# Nanobody substitutions against a DUF1643 domain-containing protein

A methionine on one of the target's helices is the hub of this site, contacted in the starting nanobody by CDR1, CDR3 and the framework. Around it lies a small hydrophobic patch bordered by acids and arginines. The target is a DUF1643 domain-containing protein from Burkholderiaceae.

Target sequence: MKRLITQALDGEAGCILSDCEQYRYRLWREWDRSAPGLGFIMLNPSSADHQVNDPTITRCLQRALAGKYGRLEVVNLFPLRSTDPDGLLTHPAPLGDRPDRNECAIMDALDRCSLVICAWGAHKAAPARAAEVLRIVRMCGRGNLLYHLGLNKDGSPKHPLYIAKTKRPEPFTSIPVTQVNREYAPHR

Starting nanobody: EVQLVESGGGLVQPGGSLTLSCAASGSHSGIWVMAWYRQAPGKKRELVAGILSQGYPVYMDSVKGRFTISRDNAKNSVYLQMNSLRAEDTAVYYCAALARVAEYVVWMYWGQGTLVTVSS

Backbone model:
Amino acid sequence: MKRLITQALDGEAGCILSDCEQYRYRLWREWDRSAPGLGFIMLNPSSADHQVNDPTITRCLQRALAGKYGRLEVVNLFPLRSTDPDGLLTHPAPLGDRPDRNECAIMDALDRCSLVICAWGAHKAAPARAAEVLRIVRMCGRGNLLYHLGLNKDGSPKHPLYIAKTKRPEPFTSIPVTQVNREYAPHR
Amino acid sequence: EVQLVESGGGLVQPGGSLTLSCAASGSHSGIWVMAWYRQAPGKKRELVAGILSQGYPVYMDSVKGRFTISRDNAKNSVYLQMNSLRAEDTAVYYCAALARVAEYVVWMYWGQGTLVTVSS
């Protein structure tokens, strides 16, 4: 993995990429070490890296600044970099170049945050994968950090580009209805 | 289907140490999380420690610095090293695993539990 760092936004900016650079596991911006972090879990990365924001990262940063946070953390359901999310459906390895690498990045980012906004939208790749990620986060005792900025009709959390910057986050306590998340009691 | 087999529980004095072990067997496409939960009499089951396959450990606050979770992926096994044990650590300890058993089919499995008693 490549950890890339530069000075931006009157502080540190960085990201973690795979060696092949097809995957971005984590992106951060830090400008006040004394203030708490704001996290986002989105669908998949686009063009942003340690030097350059895209429109989505810019909106996330604006919300973090308005909320008086000192750090932005961005992670994704899928680490695969793509400007067209339909690529998630056809790519042979949308979950990364190694097992659990994305999930570990999610957990490490969440530990840097006082609140995490789920914001992956309604793309058809999201429901089954979101259920997996939510299950892991909650089993690891971090479910209390999870919020959203409103839900679509299918229960998916809305993308931040379409939400007023003043919209107050709400706790994200439900698991999307899917066939993939089941719990079984032990035998006997 | 995944089966979890626990060992290592017992009686120990305050300040003592104990190692719990749990091995997963059966069919699966990968075990994402292995964890230890505990349930003391009259209390809800609570997460003690968990670990992802890449070795990212998480702990409840009251055990940080005393307990260490580790994982051997080749054996599909998880271990809990418990040091500086206190009376309030007395509980039934349950192994748990979050496993992918088919494409987009993820199940949570539980062991039968092992009793840890911390008493002078």
């Amino acid at each position: 993995m490549k950890r890339l760092i530069t000075q931006a936004l009157d502080g540190e900016a960085g990201c973690i990429l795979s060696d092949c650079e097809q995957y971005r596991y984590r992106l951060w911006r830090e400008w006040d070490r004394s203030a708490p972090g704001l996290g986002f879990i989105m669908l998949n990365p686009s063009s942003a890296d340690h030097q350059v924001n895209d429109p989505t990262i810019t909106r996330c940063l604006q919300r973090a600044l308005a909320g008086k946070y000192g750090r932005l953390e961005v992670v994704n359901l899928f680490p695969l970099r793509s400007t067209d999310p339909d690529g998630l459906l056809t790519h042979p390895a949308p979950l990364g170049d190694r097992p659990d690498r994305n999930e570990c990045a999610i957990m490490d980012a969440l530990d840097r945050c006082s609140l995490v906004i789920c914001a992956w939208g309604a793309h058809k790749a999201a429901p089954a994968r979101a259920a997996e990620v939510l299950r892991i986060v909650r089993m690891c005792g971090r479910g209390n950090l999870l919020y959203h900025l409103g839900l679509n009709k299918d229960g998916s959390p809305k993308h931040p580009l379409y939400i007023a910057k003043t919209k107050r986050p709400e706790p994200f306590t439900s698991i999307p209805v899917t066939q993939v998340n089941r719990e079984y009691a032990p035998h006997r | 289907e995944v089966q979890l087999v626990e060992s290592g529980g017992g009686l120990v004095q305050p300040g003592g140490s104990l190692t719990l072990s749990c091995a997963a067997s059966g069919s699966h496409s990968g075990i994402w999380v292995m964890a230890w939960y505990r349930q003391a009499p009259g209390k809800k089951r609570e997460l003690v420690a968990g670990i992802l396959s890449q070795g990212y450990p998480v702990y409840m606050d009251s055990v940080k610095g005393r307990f260490t979770i580790s994982r051997d992926n080749a054996k599909n096994s998880v271990y809990l090293q418990m040091n500086s044990l206190r009376a309030e650590d007395t509980a039934v300890y349950y192994c748990a695993a979050l496993a992918r058993v088919a494409e987009y089919v993820v199940w949570m499995y539980w062991g039968q539990g092992t009793l840890v008693t911390v008493s002078s």

All structures and outcomes here come from computation, with nothing measured at the bench. Numbering is sequential along each chain, without an antibody scheme. Every substitution is in the binder, and each design is compared with its parent, the best sequence so far.

## Design 1: Arg100→Tyr

Arg100 in CDR3 forms a salt bridge with target Glu132, but also sits near the like charge of target Arg129. With tyrosine, the design ranks far worse. No reliable pose emerges, though the result suggests that the salt bridge outweighs the nearby repulsion.

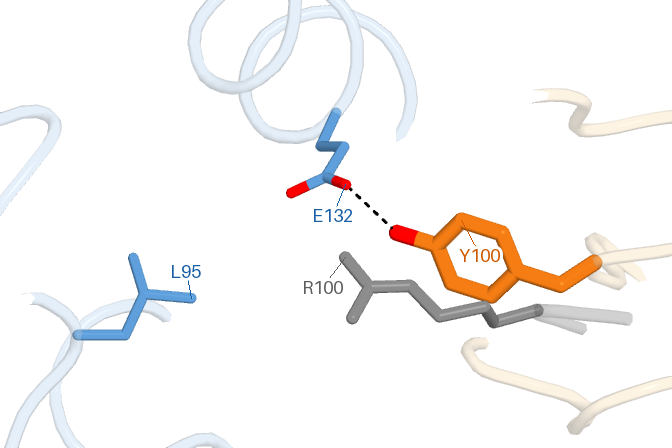
Arg100→Tyr, with the old side chain in gray, the new one in orange, and target Leu95 and Glu132 in blue. These views use one predicted model apiece and draw its polar contacts as dashes; the discussion ignores those that don't recur across predictions.

## Design 2: Leu52→Val/Tyr56→Phe

In CDR2, Leu52 rests against target Glu103, Cys104 and Met107. Tyr56 lies over target Met107 and Asp108, hydrogen bonding to Asp111 and the Met107 backbone. The modelled interface deteriorates sharply, and the binder's placement becomes uncertain. The missing hydroxyl, the shorter reach of valine, or both could be responsible.

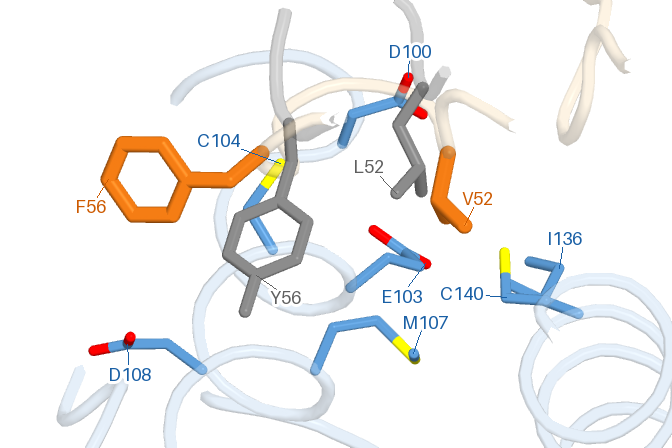
Leu52→Val/Tyr56→Phe laid onto the parent's pose, near target Glu103, Cys104, Met107 and Asp108.

## Design 3: Tyr56→Val/Trp107→Ser

Tyr56 supplies those same hydrogen bonds, while Trp107 in CDR3 leans on target Arg182 and Tyr184. Replacing both is predicted to destabilize the complex greatly. There is no dependable pose to inspect, but two small side chains probably cover much less surface than two aromatics.

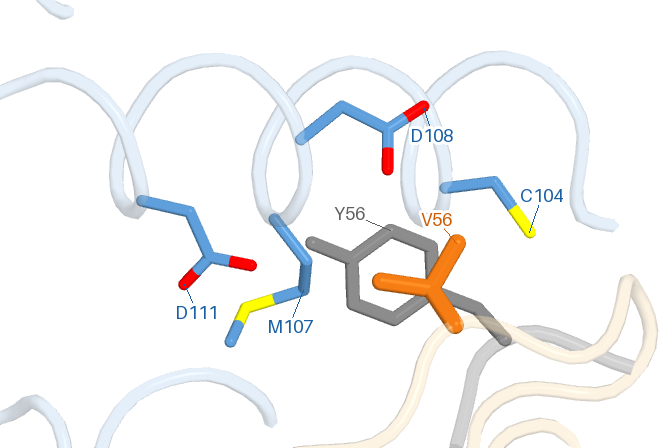
Tyr56→Val beside target Cys104, Met107, Asp108 and Asp111.

## Design 4: Arg100→Tyr/Trp107→Leu

In the parent, Arg100 pairs with target Glu132, and Trp107 meets target Arg182 and Tyr184. This combination ranks far worse and has no trustworthy pose. Arg100→Tyr is already costly alone, so we learn little about the leucine.

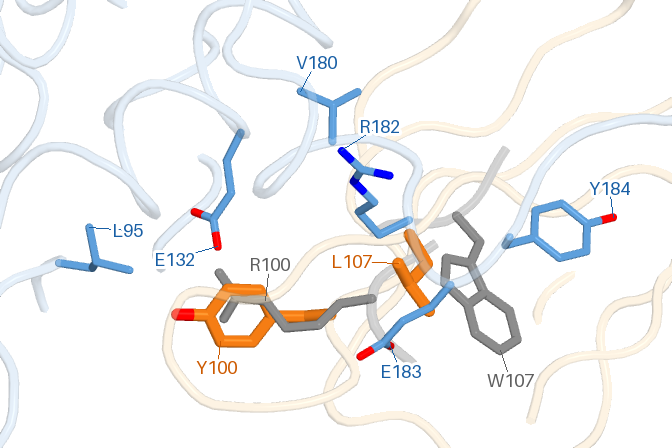
Arg100→Tyr/Trp107→Leu with target residues including Glu132, Arg182 and Tyr184.

## Design 5: Tyr104→Met/Val106→Asn

These CDR3 residues touch one target helix, Tyr104 at Ala128 and Val106 at Glu132. The modelled interface deteriorates. The new contacts cannot be assigned, but losing a ring or placing a polar amide where valine sits may loosen the packing.

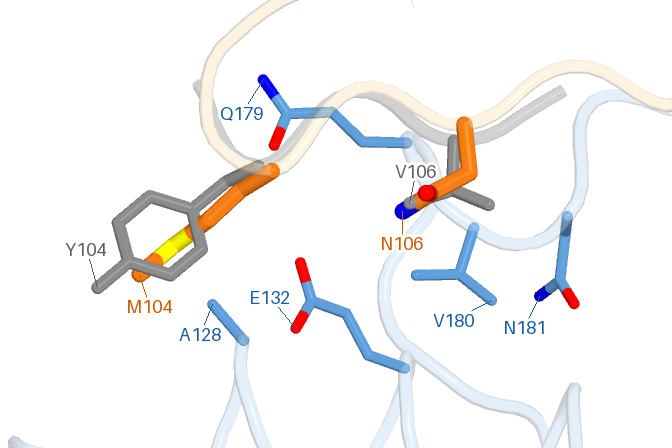
Tyr104→Met/Val106→Asn near target Ala128, Glu132 and Gln179.

## Design 6: Val33→Phe/Tyr56→Ser

Val33 in CDR1 nestles among target Ile136, Met139 and Cys140, and Tyr56 reaches target Asp111. The pair ranks worse, leaving the pose unresolved and the starting nanobody still the parent. Phenylalanine may crowd the patch, while serine is probably too short to replace tyrosine.

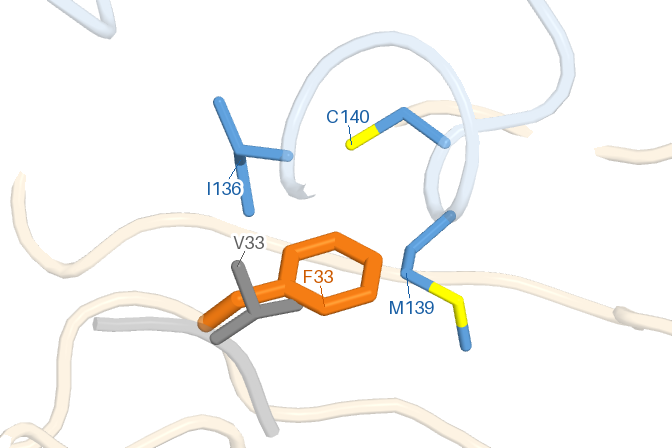
Val33→Phe against target Ile136, Met139 and Cys140.

## Design 7: Trp107→Glu

An acid replaces the indole that lies against target Arg182 and Tyr184. The substitution is predicted to stabilize the complex greatly, and this design becomes the parent.

Glu107 forms a salt bridge with target Arg182, which plausibly prefers a countercharge to a bulky ring. Elsewhere, binder Trp32 gains contact with target Asp100 and Glu103, and binder Tyr104 with target Phe78, while binder Trp110 leaves target Pro186. Some of the benefit may therefore come from the other loops settling once the indole is gone.

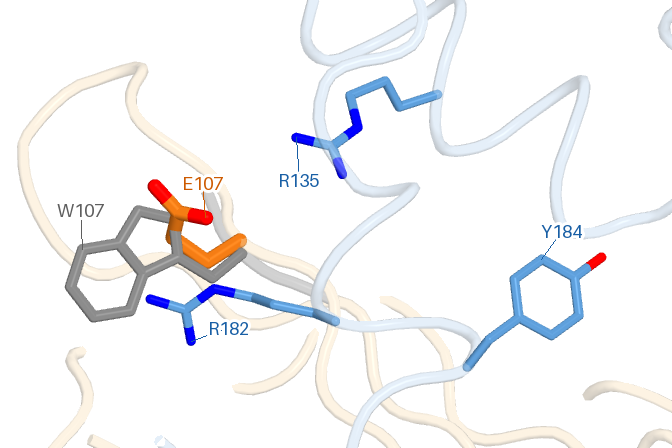
Trp107→Glu with target Arg135, Arg182 and Tyr184.

## Design 8: Gln54→Gly/Met108→Glu

In this parent, Gln54 of CDR2 touches target Asp100, and Met108 of CDR3 touches target Met139. The modelled interface improves, and both substitutions are carried forward.

Glu108 keeps the Met139 contact and adds a salt bridge to target Arg135, while Gly54 only grazes target Asp100 and Cys104. The pose shifts: binder Tyr37 gains a hydrogen bond to the target Met139 backbone, and binder Ser53 and Tyr56 each lose one. The new charge pair is an appealing explanation, but neither substitution is tested alone.

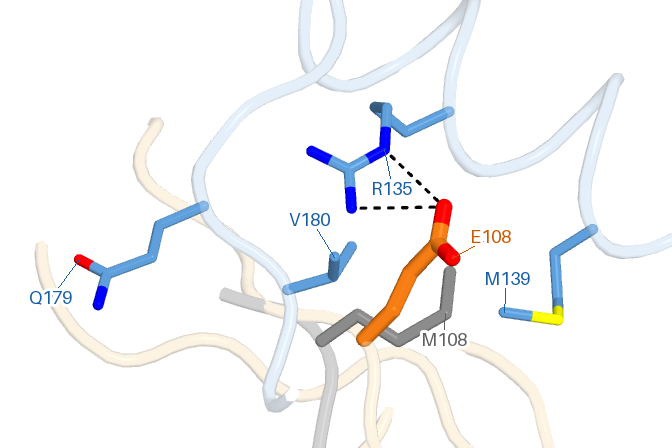
Met108→Glu beside target Arg135, Met139, Gln179 and Val180.

## Design 9: Tyr104→Asp/Glu107→Pro

Tyr104 now lies against target Leu95, Ala128 and Arg129, and Glu107 against target Gln179. The design ranks far worse. In a shifted pose, Asp104 makes a backbone hydrogen bond with target Arg135, which Pro107 merely brushes, and binder Val33 loses target Ile136. Removing the ring and constraining the backbone may together reshape CDR3.

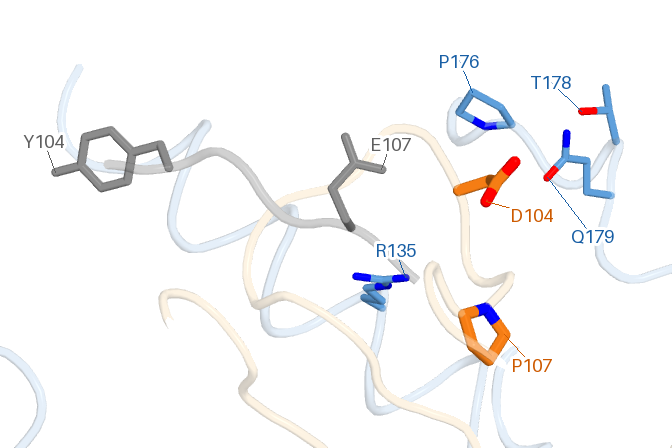
Tyr104→Asp/Glu107→Pro near target Arg135 and Gln179, with the parent laid onto the new pose.

## Design 10: Tyr56→Gln/Glu107→Leu

Tyr56 spans target Cys104, Met107, Asp108 and Asp111, hydrogen bonding to the last, while Glu107 touches target Gln179. A large destabilization of the complex is predicted. Gln56 hydrogen bonds to target Asp108 but gives up Cys104 and Asp111, and Leu107 meets target Ala185. An amide probably covers this helix less well than a ring, though the lost charge could also matter.

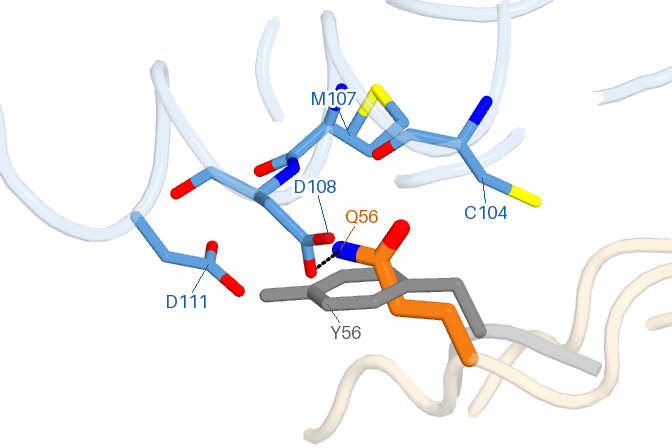
Tyr56→Gln along target Cys104, Met107, Asp108 and Asp111.

## Design 11: Val58→Ile

Val58 in CDR2 sits against target Cys140 and Arg142. With one more carbon there, the design ranks worse. Ile58 keeps Cys140 and trades Arg142 for target Met107, while binder Trp32 loses target Asp100, Glu103 and its hydrogen bond to Glu132. The extra bulk may nudge the binder out of a close fit.

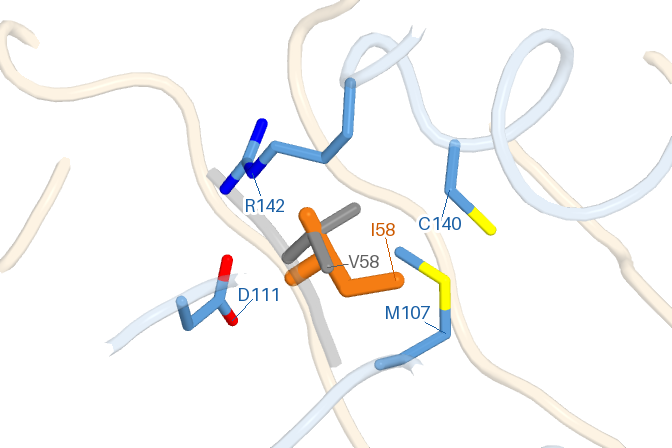
Val58→Ile among target Met107, Asp111, Cys140 and Arg142.

## Design 12: Val33→Ile/Gly54→Ala

Val33 contacts target Ile136, Met139 and Cys140, whereas Gly54 hardly reaches target Asp100 and Cys104. The modelled interface deteriorates severely. Ile33 loses Cys140, and although binder Ala54 and Ser53 gain backbone hydrogen bonds to target Asp100, these do not compensate. Either enlargement could be disturbing how the loops sit.

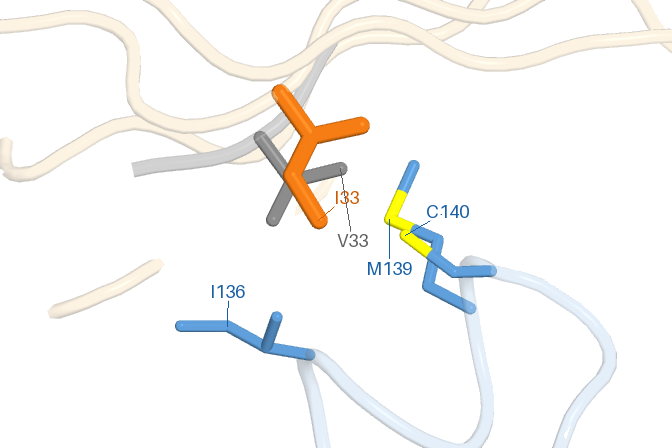
Val33→Ile facing target Ile136, Met139 and Cys140.

## Design 13: Gly54→Lys

A long cationic side chain replaces the glycine that skims target Asp100 and Cys104. This is predicted to destabilize the complex strongly. Lys54 touches Asp100 without forming a salt bridge, and binder Trp32 loses the same contacts as in design 11. The lysine seems to add bulk and charge without finding a partner that repays them.

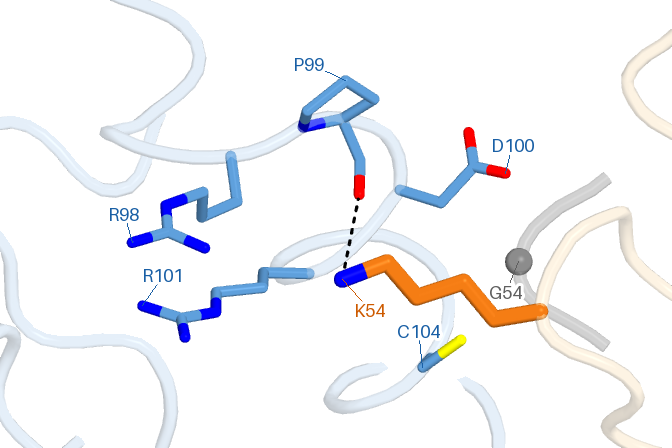
Gly54→Lys near target Arg98, Asp100, Arg101 and Cys104.

## Design 14: Val58→Glu

Glutamate replaces the valine beside target Cys140 and Arg142. The result ranks far worse, and the binder cannot be placed reliably. Despite the nearby arginine, a carboxylate probably suits this partly hydrophobic spot poorly, and target Asp111 may repel it.

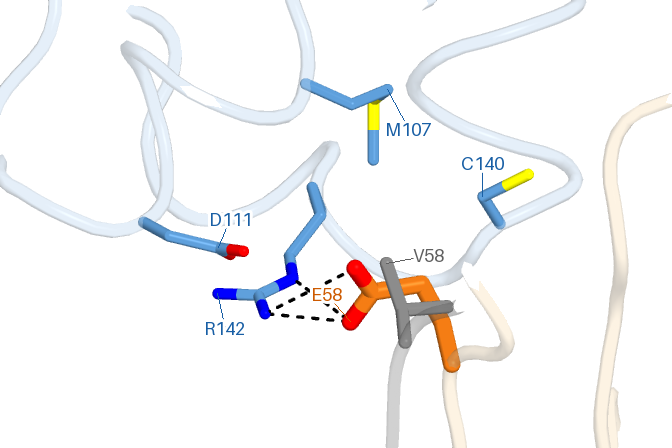
Val58→Glu with target Met107, Asp111, Cys140 and Arg142.

## Design 15: Trp32→Ile/Pro57→Lys

Trp32 in CDR1 touches target Asp100, Glu103, Glu132 and Ile136, with a hydrogen bond to Glu132. Pro57 in CDR2 has no consistent target contact. The design ranks better and becomes the parent.

Ile32 keeps only Ile136, and Lys57 finds no steady partner. As the pose shifts, binder Arg100 gains a salt bridge with target Glu103, binder Leu52 trades target Met107 for Ile136, and binder Val33 loses target Cys140. Removing the indole may give the arginine access to a second acid, though an indirect effect of Lys57 cannot be excluded.

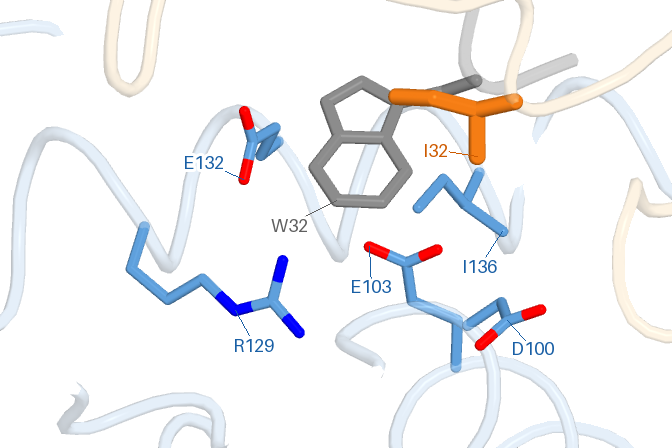
Trp32→Ile amid target Asp100, Glu103, Arg129, Glu132 and Ile136.

## Design 16: Gly54→Leu/Tyr56→Leu

Gly54 still only skims the target, and Tyr56 still covers the target helix from Cys104 to Asp111. With two leucines, the modelled interface deteriorates. Leu54 contacts target Asp100, Arg101 and Cys104, but Leu56 loses Asp111, and binder Val33 and Leu52 both leave target Ile136. The lost hydrogen bond and altered central packing probably outweigh the added surface.

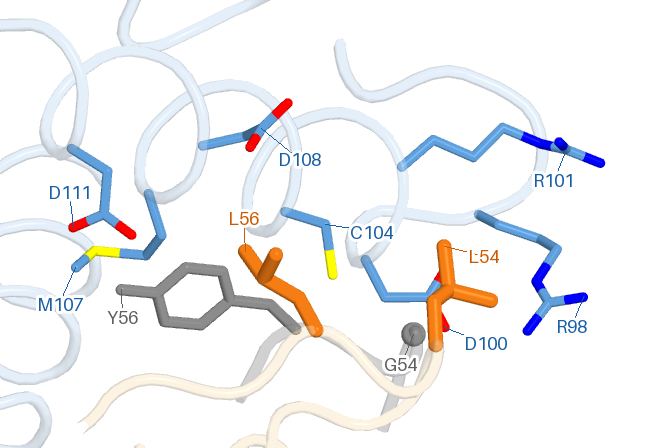
Gly54→Leu/Tyr56→Leu along target Asp100, Arg101, Cys104, Met107, Asp108 and Asp111.

## What this target wants from a binder

The best overall is design 15, which carries Trp32→Ile/Gln54→Gly/Pro57→Lys/Trp107→Glu/Met108→Glu. It ranks far better than the start, and its interface is predicted with confidence.

Final nanobody: EVQLVESGGGLVQPGGSLTLSCAASGSHSGIIVMAWYRQAPGKKRELVAGILSGGYKVYMDSVKGRFTISRDNAKNSVYLQMNSLRAEDTAVYYCAALARVAEYVVEEYWGQGTLVTVSS

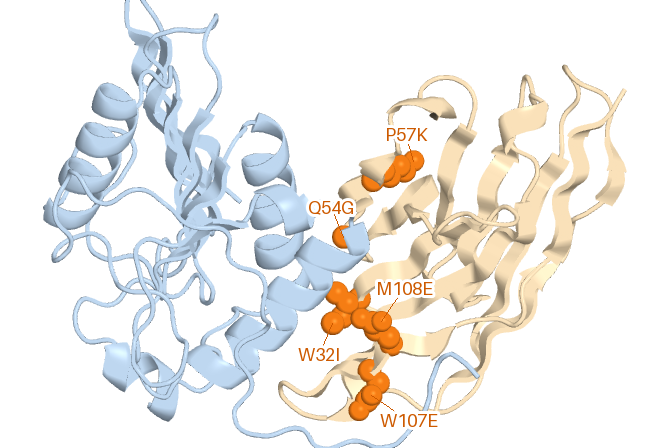
The whole final complex, with the target in pale blue, the binder in pale orange and side chains that differ from the start as orange spheres.

The predictions favor an aliphatic center over target Ile136, Met139 and Cys140, supplied by binder Ile32, Val33, Leu47, Leu52, Val58 and Leu98, with Tyr37 hydrogen bonding to the Met139 backbone. Tyrosines hold the flanks: binder Tyr56 bonds to target Asp111, and binder Tyr104 meets target Phe78, Leu95, Ala128 and Arg129. Every design replacing either ranks worse, although each includes a second substitution.

At the rim, they favor arginine at binder position 100, between target Glu103 and Glu132, and glutamates at 107 and 108. Only Glu107 has its benefit isolated, and neither glutamate's salt bridge persists in the final model, so those particular pairings are uncertain.

The predictions argue against extra bulk or an acid at binder position 58, lysine at 54 and tyrosine at 100. More tentatively, since the evidence comes mostly from paired substitutions, they favor keeping positions 33 and 54 small.